Designing an antibody against phosphoribosyl-ATP pyrophosphohydrolase

The chemical problem at this site is one of mixed character. On a largely helical surface, a small nonpolar patch lies among acidic and basic side chains, so a binder has to cover the patch while accommodating charges of both signs. Our target is phosphoribosyl-ATP pyrophosphohydrolase from Bacillota, and our binder is an antibody Fv. The complexes are models, and every binding outcome is a prediction drawn from them rather than a measurement.

The target sequence: MKVEYNKIVRDKIPQIIKDSGRTCEYKILGKSEVKDALKEKLIEKAQIFLARPSEDELSDIYELLDAIVESFEYEPLHIDYLKIQNKENKGTYSEKVFLISVDDGQ

The starting design: VH: QVQLQQSGPGLVKPSGTLSLTCAVSGASSTDPWVVSWVRQSPGRGLEWIGGIFVGGEIEYSPSLKSRVTMSVDQPKNQFSLHLTSVTAADTAVYYCARINPNGEYWGQGTLVTVSS VL: DIQLTQSPSSLSVSVGDRVTITCRASQAIGKDLAWYQQKPGKAPKLLLYAASDLESGVPSRFSGSGSGTDFTLTISSLQPEDFATYYCQHYGKIDFFGGGTKVEIK

Here is the predicted structure of the unmutated complex.
Amino acid sequence: MKVEYNKIVRDKIPQIIKDSGRTCEYKILGKSEVKDALKEKLIEKAQIFLARPSEDELSDIYELLDAIVESFEYEPLHIDYLKIQNKENKGTYSEKVFLISVDDGQ
Amino acid sequence: QVQLQQSGPGLVKPSGTLSLTCAVSGASSTDPWVVSWVRQSPGRGLEWIGGIFVGGEIEYSPSLKSRVTMSVDQPKNQFSLHLTSVTAADTAVYYCARINPNGEYWGQGTLVTVSS
Amino acid sequence: DIQLTQSPSSLSVSVGDRVTITCRASQAIGKDLAWYQQKPGKAPKLLLYAASDLESGVPSRFSGSGSGTDFTLTISSLQPEDFATYYCQHYGKIDFFGGGTKVEIK
């Protein structure tokens, strides 16, 4: 039975499929295609985590963020700098604030 | 209300293929989900067979991976299980289960007997 | 593969007893462990997830603890309806069940 997948996958997935006694068809994405595929994968992994949180699924999100940094040619040190600035200016999530509404006073 | 309706034959010949379907009703089309297949044989307890994750990603139990296939028919919200080359060891009650942020829902189970 | 070893495999107890069931994972699994109750002829019922989080509608006499490799399910005061088999489960990408603990009312 053939199952359509059409998703970016980790590098070793084709070999793992072959080792299980299955066959697969795959291609290597171009640079622009990789960027789009990684963005779509991020949405998918977030939905899986929302359905059932686990460290295993969270580790995938971390790996995916690393792949995005590499693919978009971002600078990790600059990202770290922005994290520090945002923490200074807006804080973190440690106080567990849930913002219900904002009224502009008009 | 989320309901899982299982269907499929309860008797399968040795070396044949076990085929089951789980139809999900009452679920929001926008809720994220995980659907698992689990079986329970006399004296062996619960065994996870595999799972389908929202977005279509599939994981199989390492012990069954070479013989199992799962799929989803998204328009019908139907989940299928196929297990090939069955033996008496595959005789079990088979369950489907759906996990949402708001709860976990189980089918009632299907006894599948592998016998000639 | 992750192996989950439950102890004891069975026990006979009286109404009102404090019941403790353990689950040991063959490797660290963080807090990604669930506990299920199963009565004869019924599907399993989720009691706890994330090691200690109580599923909605489950009585507060059920509690869980642990992280890493060692986990405990506790029933603080056993009730007649608590006669069942209890299973631990690790969940993530690939799920594993423990062998079960049969709790018999003496």
């Amino acid at each position: 039975m053939k199952v359509e997948y059409n998703k970016i996958v980790r590098d070793k997935i084709p070999q793992i499929i072959k080792d299980s006694g299955r066959t697969c068809e795959y291609k290597i994405l171009g640079k622009s295609e990789v960027k789009d595929a990684l963005k779509e994968k991020l949405i998918e992994k977030a939905q899986i985590f929302l359905a059932r949180p686990s460290e295993d699924e969270l580790s995938d999100i971390y790996e995916l963020l690393d792949a995005i940094v590499e693919s978009f040619e971002y600078e990790p040190l600059h990202i770290d700098y922005l994290k520090i600035q945002n923490k200074e200016n807006k804080g973190t999530y440690s106080e567990k604030v849930f913002l219900i509404s904002v009224d502009d006073g008009q | 209300q989320v309901q899982l309706q299982q269907s499929g034959p309860g008797l399968v010949k040795p070396s044949g293929t076990l085929s089951l379907t789980c139809a999900v009703s009452g679920a929001s089309s926008t809720d994220p989900w995980v659907v698992s297949w689990v079986r329970q044989s006399p004296g062996r307890g619960l065994e996870w067979i595999g799972g389908i994750f929202v977005g279509g990603e599939i994981e199989y139990s390492p012990s069954l991976k070479s013989r199992v296939t799962m799929s989803v028919d998204q328009p019908k919200n139907q989940f299928s299980l196929h297990l090939t080359s069955v033996t008496a060891a595959d005789t079990a009650v088979y369950y489907c289960a759906r996990i949402n942020p708001n709860g976990e829902y189980w089918g009632q189970g299907t006894l599948v007997t592998v016998s000639s | 593969d992750i192996q989950l070893t439950q102890s004891p495999s069975s026990l006979s107890v009286s109404v009102g007893d404090r019941v403790t069931i353990t689950c040991r994972a063959s490797q660290a699994i963080g807090k990604d462990l669930a506990w299920y109750q199963q009565k004869p002829g019924k599907a399993p019922k989720l009691l706890l997830y994330a090691a200690s989080d109580l599923e909605s509608g489950v009585p507060s006499r059920f509690s869980g603890s642990g992280s890493g490799t060692d986990f405990t399910l506790t029933i603080s005061s056993l009730q007649p309806e608590d006669f069942a088999t209890y299973y631990c489960q690790h969940y993530g990408k690939i799920d594993f069940f423990g062998g079960g603990t049969k709790v018999e009312i003496k």

Numbering runs sequentially along each chain. H: and L: mark the antibody's heavy and light chains, and residues without a prefix belong to the target. At the outset, the heavy-chain loops cover Ile48, Leu50 and Ala51, the heavy framework reaches Arg22, and the light chain meets Arg52 and the acidic stretch beyond it. We compare each variant with the reference, the best design so far.

1. The substitutions H:p.Tyr60Glu, H:p.Pro101Leu and L:p.Gly92Arg together severely compromise predicted affinity. In the reference, H:Tyr60 rests against Arg22, H:Pro101 covers Leu50 and Ala51, and the L:Gly92 backbone hydrogen-bonds to Arg52. The variant cannot be placed reliably. An arginine beside Arg52 might be repelled, but we cannot separate the three changes.

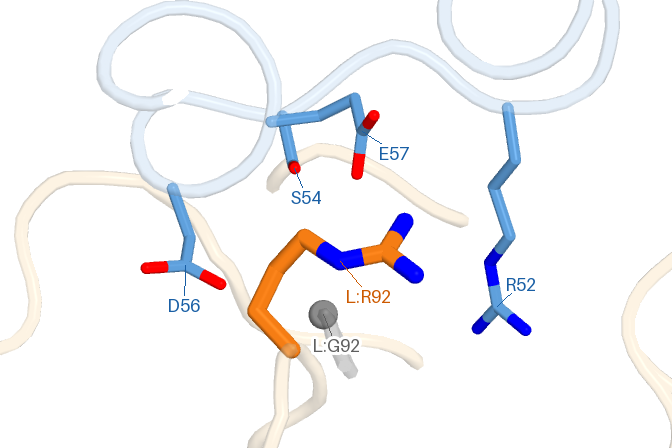
L:p.Gly92Arg near Arg52, Ser54, Asp56 and Glu57, with the old side chain gray, the new one orange and target residues blue. Here and below, any dashes link polar atoms that lie close in one sampled model; the discussion ignores those that don't recur across predictions.

2. The complex bearing L:p.Asp95Tyr is likely much looser than the reference. This CDR-L3 aspartate forms a salt bridge with Arg52, which neutral tyrosine cannot do. No dependable binding mode emerges, suggesting that the charge pair helps anchor the antibody.

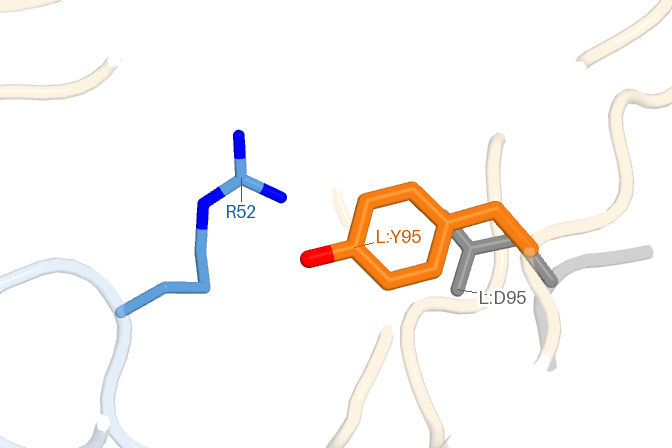
L:p.Asp95Tyr beside Arg52.

3. After L:p.Asp32Trp, the modelled interface is plausibly far less stable. In CDR-L1, the aspartate lies against Ser54 and hydrogen-bonds to the Glu55 backbone, despite that residue's like charge. Tryptophan leaves the docking uncertain, perhaps because its bulky ring cannot reproduce this close polar fit.

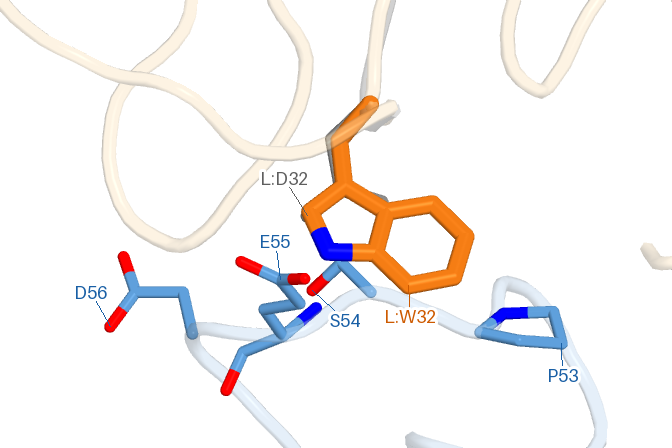
L:p.Asp32Trp laid onto the earlier design's pose, with Pro53, Ser54, Glu55 and Asp56.

4. The predicted outcome for H:p.Trp33Tyr is a gain over the reference. Both aromatic side chains only graze Ala51 from CDR-H1, so the contacts do not explain the improvement. We carry H:Tyr33 forward in the new reference.

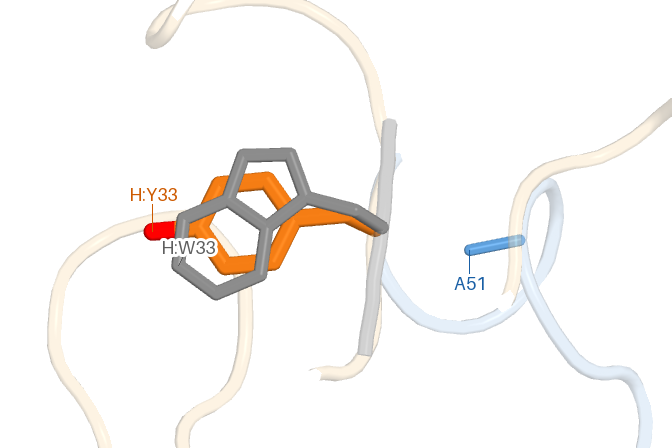
H:p.Trp33Tyr near Ala51.

5. The L:p.Asp32Glu substitution sharply reduces predicted affinity. Glutamate keeps the charge and adds just a methylene, yet the model finds no trustworthy placement. Taken with the tryptophan result, this suggests that aspartate's short reach matters for fitting against Ser54 and the Glu55 backbone.

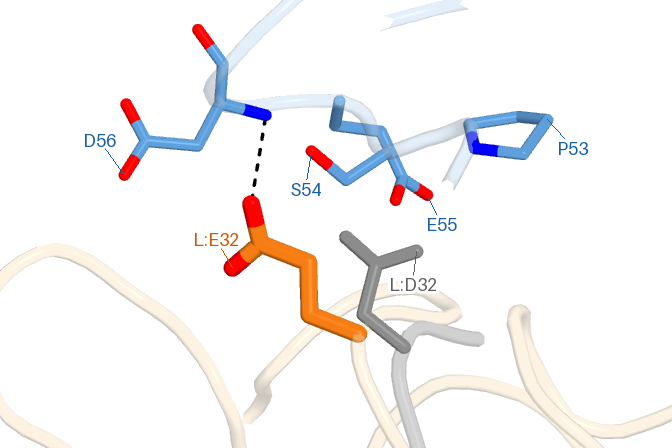
L:p.Asp32Glu with Pro53, Ser54, Glu55 and Asp56.

6. With H:p.Gly55His, the computed complex is likely much looser. The backbone hydrogen bond from this CDR-H2 position to Lys7 survives, and histidine adds contact with Glu44 and a hydrogen bond to Gln47. Those additions cannot account for the loss. The loop may need a backbone conformation that glycine adopts most easily.

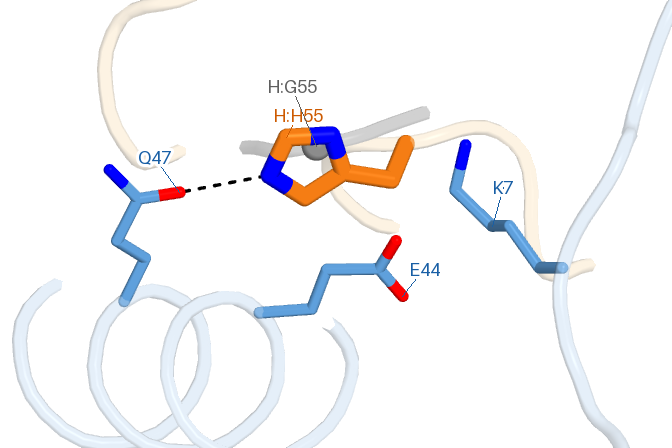
H:p.Gly55His among Lys7, Glu44 and Gln47.

7. The interface after L:p.Asp95Gln is predicted to be far less stable. Glutamine can hydrogen-bond but cannot replace the salt bridge to Arg52, and the antibody's position becomes uncertain. Since both an aromatic ring and an amide fare badly, the negative charge is probably what counts.

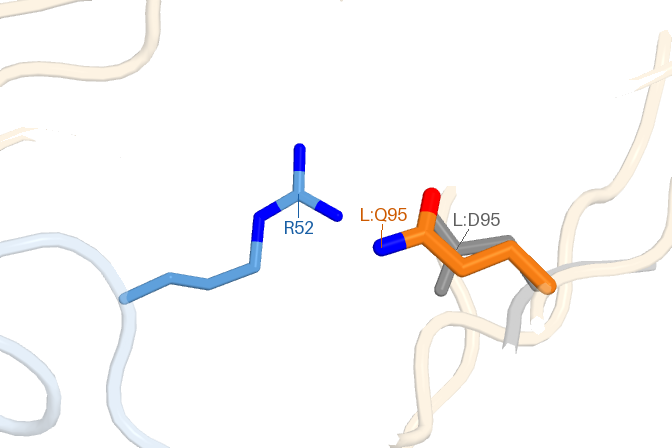
L:p.Asp95Gln beside Arg52.

8. For H:p.Gly55Ile, H:p.Glu104Asp and L:p.Ala51Val together, the predicted outcome is a large loss, with no reliable docking. Of the original residues, only H:Gly55 holds a steady target contact, its backbone bond to Lys7. Branched isoleucine could strain that loop, although the other substitutions may act indirectly.

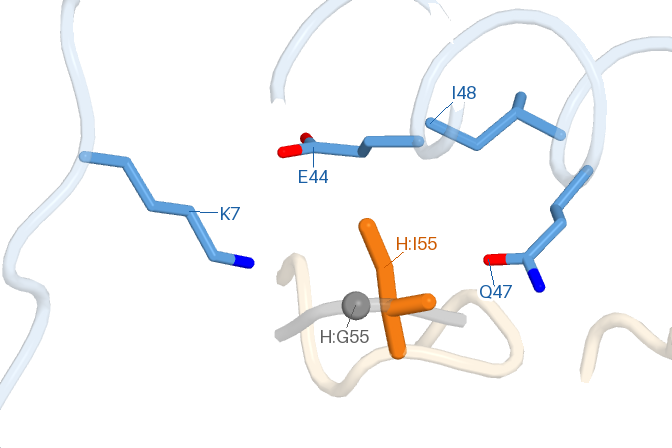
H:p.Gly55Ile with Lys7, Glu44, Gln47 and Ile48.

9. The H:p.Thr30Val substitution compromises predicted affinity. Both threonine and valine merely brush Gln47, but nearby H:Pro32 loses its packing against that residue, while L:Asp32 gains contact with Glu55. Replacing the hydroxyl with a methyl may shift CDR-H1 unfavorably.

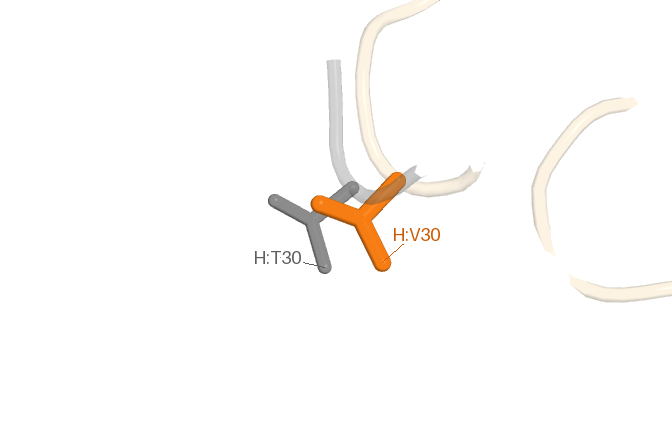
H:p.Thr30Val, with no target residue close enough to be drawn.

10. The complex bearing H:p.Val54Asn, H:p.Tyr60Asn and L:p.Asp95Val is likely far looser, and its geometry is unresolved. We trade the valine against Gln47 and Ile48 for a polar residue, remove a ring that now only skims Arg22, and give up the Arg52 salt bridge. That last change could suffice, judging by earlier variants, but none is isolated here.

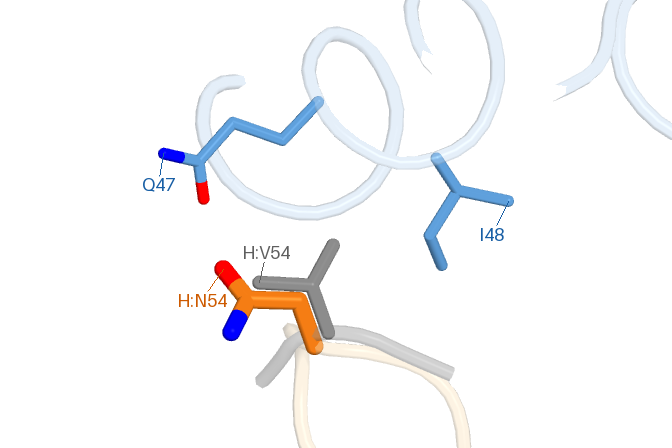
H:p.Val54Asn laid onto the earlier design's pose, with Gln47 and Ile48.

11. After H:p.Gly55Ile, H:p.Gly56Leu and H:p.Asn100Arg, the modelled interface is plausibly much less stable. Beforehand, H:Gly55 bonds to Lys7, H:Gly56 lightly touches Tyr5 and Lys7, and H:Asn100 grazes Ala51. Afterward, no convincing arrangement appears. Crowding the glycine pair in CDR-H2 is a reasonable suspect, though the arginine may contribute.

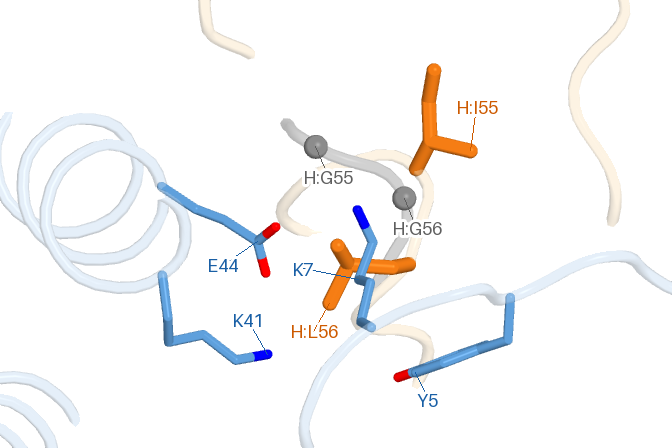
H:p.Gly55Ile and H:p.Gly56Leu laid onto the earlier design's pose, with Tyr5, Lys7, Lys41 and Glu44.

12. The computed outcome for H:p.Phe53Val, H:p.Pro101Val and L:p.Asp32His is a large loss. These substitutions shrink the side chain covering Ile48, replace the proline over Leu50 and Ala51, and remove the aspartate at the Glu55 backbone. With the variant's placement in doubt, we cannot apportion the damage.

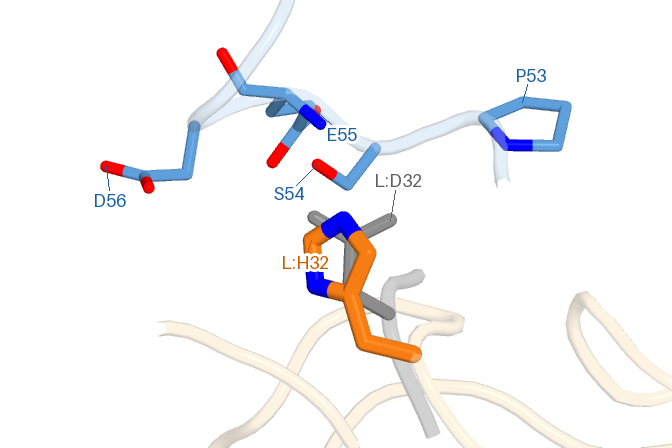
L:p.Asp32His with Pro53, Ser54, Glu55 and Asp56.

13. The L:p.Gly92Ser substitution greatly weakens predicted affinity. Serine keeps the backbone bond to Arg52 and adds contact with Asp56. Its neighbor L:Lys93 gains a salt bridge to Asp56 but loses its packing against Asp56 and Glu57. Even a small side chain, it seems, may disturb the seating of CDR-L3.

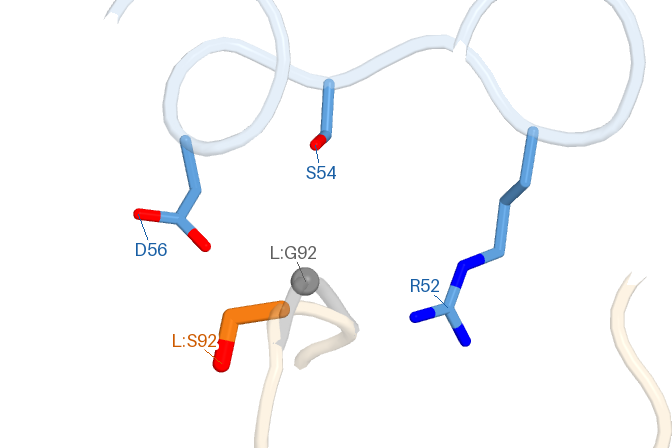
L:p.Gly92Ser with Arg52, Ser54 and Asp56.

14. The complex bearing H:p.Tyr33Trp, H:p.Tyr60Trp and H:p.Pro101Arg is likely tighter than the reference. The restored H:Trp33 still just grazes Ala51. H:Trp60 lies against Arg22, which tyrosine only skimmed, and H:Ser66 gains a backbone hydrogen bond with Ser20 plus contact with Gly21 and Arg22. H:Arg101 keeps the Leu50 contact, but this position and H:Pro32 both release Ala51, and L:Lys93 loses its backbone bond to Asp56. A broad indole suits an arginine partner and may help seat the framework, though no substitution can claim the gain alone. All three pass into the new reference.

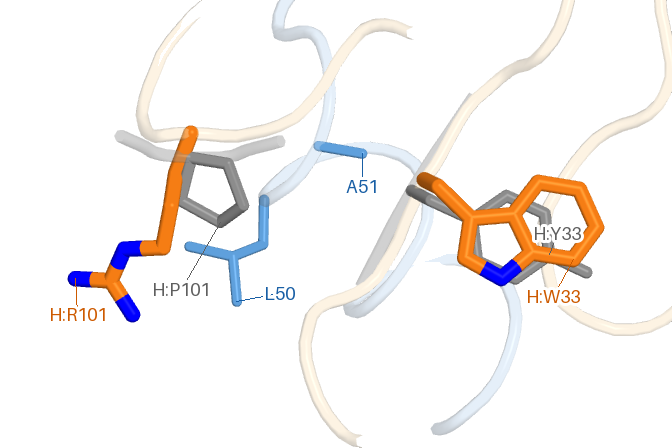
H:p.Pro101Arg and H:p.Tyr33Trp with Leu50 and Ala51.

15. After H:p.Ile99Thr, the modelled interface is plausibly about as stable as before. Threonine sits against Arg52 as isoleucine does, so a smaller branched side chain apparently suffices at this CDR-H3 position. The reference keeps isoleucine.

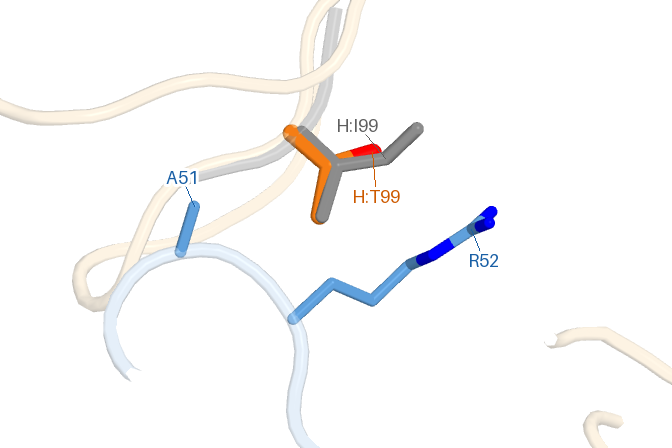
H:p.Ile99Thr with Ala51 and Arg52.

16. The predicted outcome for H:p.Asn100Glu is essentially a wash. Either residue makes only glancing contact with Ala51, and the new charge finds no target partner, which may explain the indifference. The reference keeps asparagine.

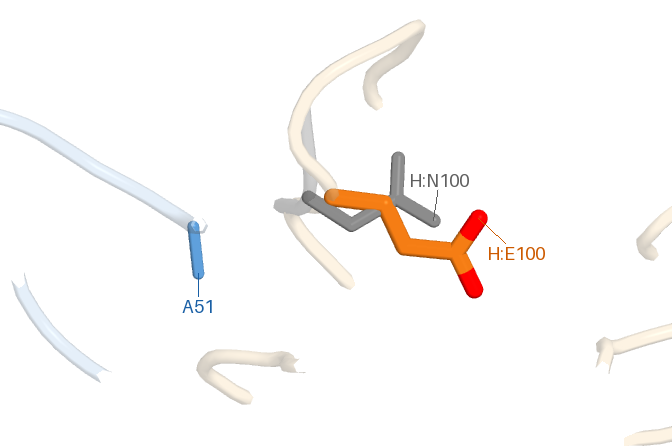
H:p.Asn100Glu near Ala51.

17. The substitutions H:p.Trp60Tyr, H:p.Arg101Pro and L:p.Leu33Phe together severely compromise predicted affinity. Tyrosine still meets Arg22, and H:Pro101 and H:Pro32 regain Ala51. Neither residue at L:33 steadily contacts the target, although L:Lys31 and L:Asp32 gain hydrogen bonds involving Glu55 and Asp56, respectively. Meanwhile, H:Ser66 loses its hold on Ser20, Gly21 and Arg22. This supports a role for that framework contact, but the phenylalanine could also do harm indirectly.

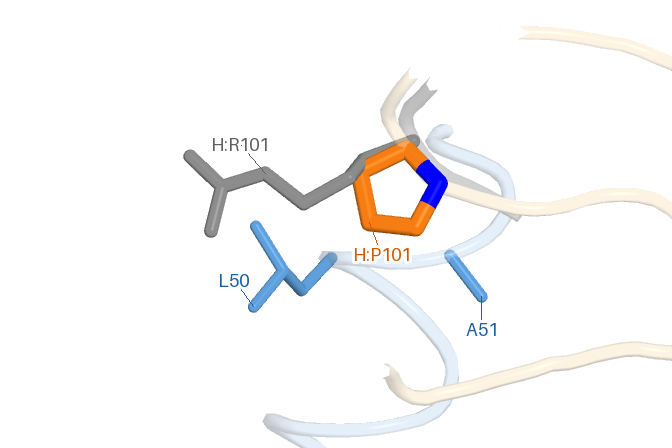
H:p.Arg101Pro with Leu50 and Ala51.

The best design overall is variant 14, which differs from the start only by H:p.Tyr60Trp and H:p.Pro101Arg. It is predicted to bind far better than the starting design, with moderate confidence in the modelled interface.

Its sequence: VH: QVQLQQSGPGLVKPSGTLSLTCAVSGASSTDPWVVSWVRQSPGRGLEWIGGIFVGGEIEWSPSLKSRVTMSVDQPKNQFSLHLTSVTAADTAVYYCARINRNGEYWGQGTLVTVSS VL: DIQLTQSPSSLSVSVGDRVTITCRASQAIGKDLAWYQQKPGKAPKLLLYAASDLESGVPSRFSGSGSGTDFTLTISSLQPEDFATYYCQHYGKIDFFGGGTKVEIK

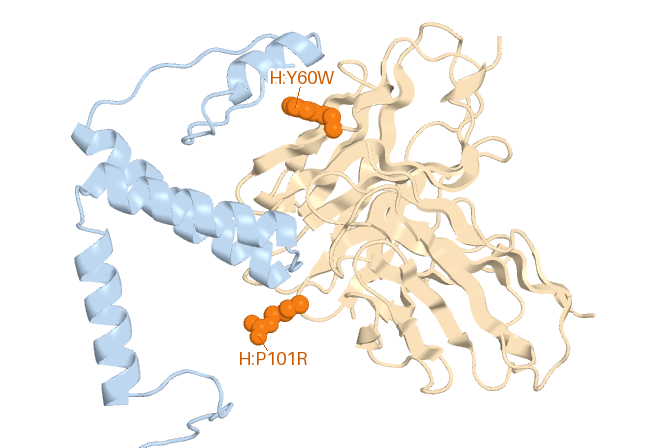
The whole final complex, with the target pale blue, the binder pale orange and side chains that differ from the start as orange spheres.

So what does this target want? Around Arg52, the predictions favor a negative charge at L:95 and glycine at L:92, with L:Tyr91 alongside and either isoleucine or threonine at H:99. At the acidic stretch, they favor a short aspartate at L:32 for the Glu55 backbone, while the modelled L:Lys93 pairs with Glu57 and Asp60.

On the heavy chain, the favored design covers Ile48 with nonpolar H:Phe53 and H:Val54, keeps H:Pro32 against Gln47 and Leu50, and pairs H:Glu57 with Lys45, although none of these is tested alone. The predictions prefer glycine at H:55, threonine over valine at H:30, and H:Trp60 together with H:Arg101, a combination that accompanies closer framework contact from Ser20 to Arg22.

They argue against neutralizing L:95, enlarging L:32, or adding side chains at H:55 and L:92, even when a new side chain brings extra contacts.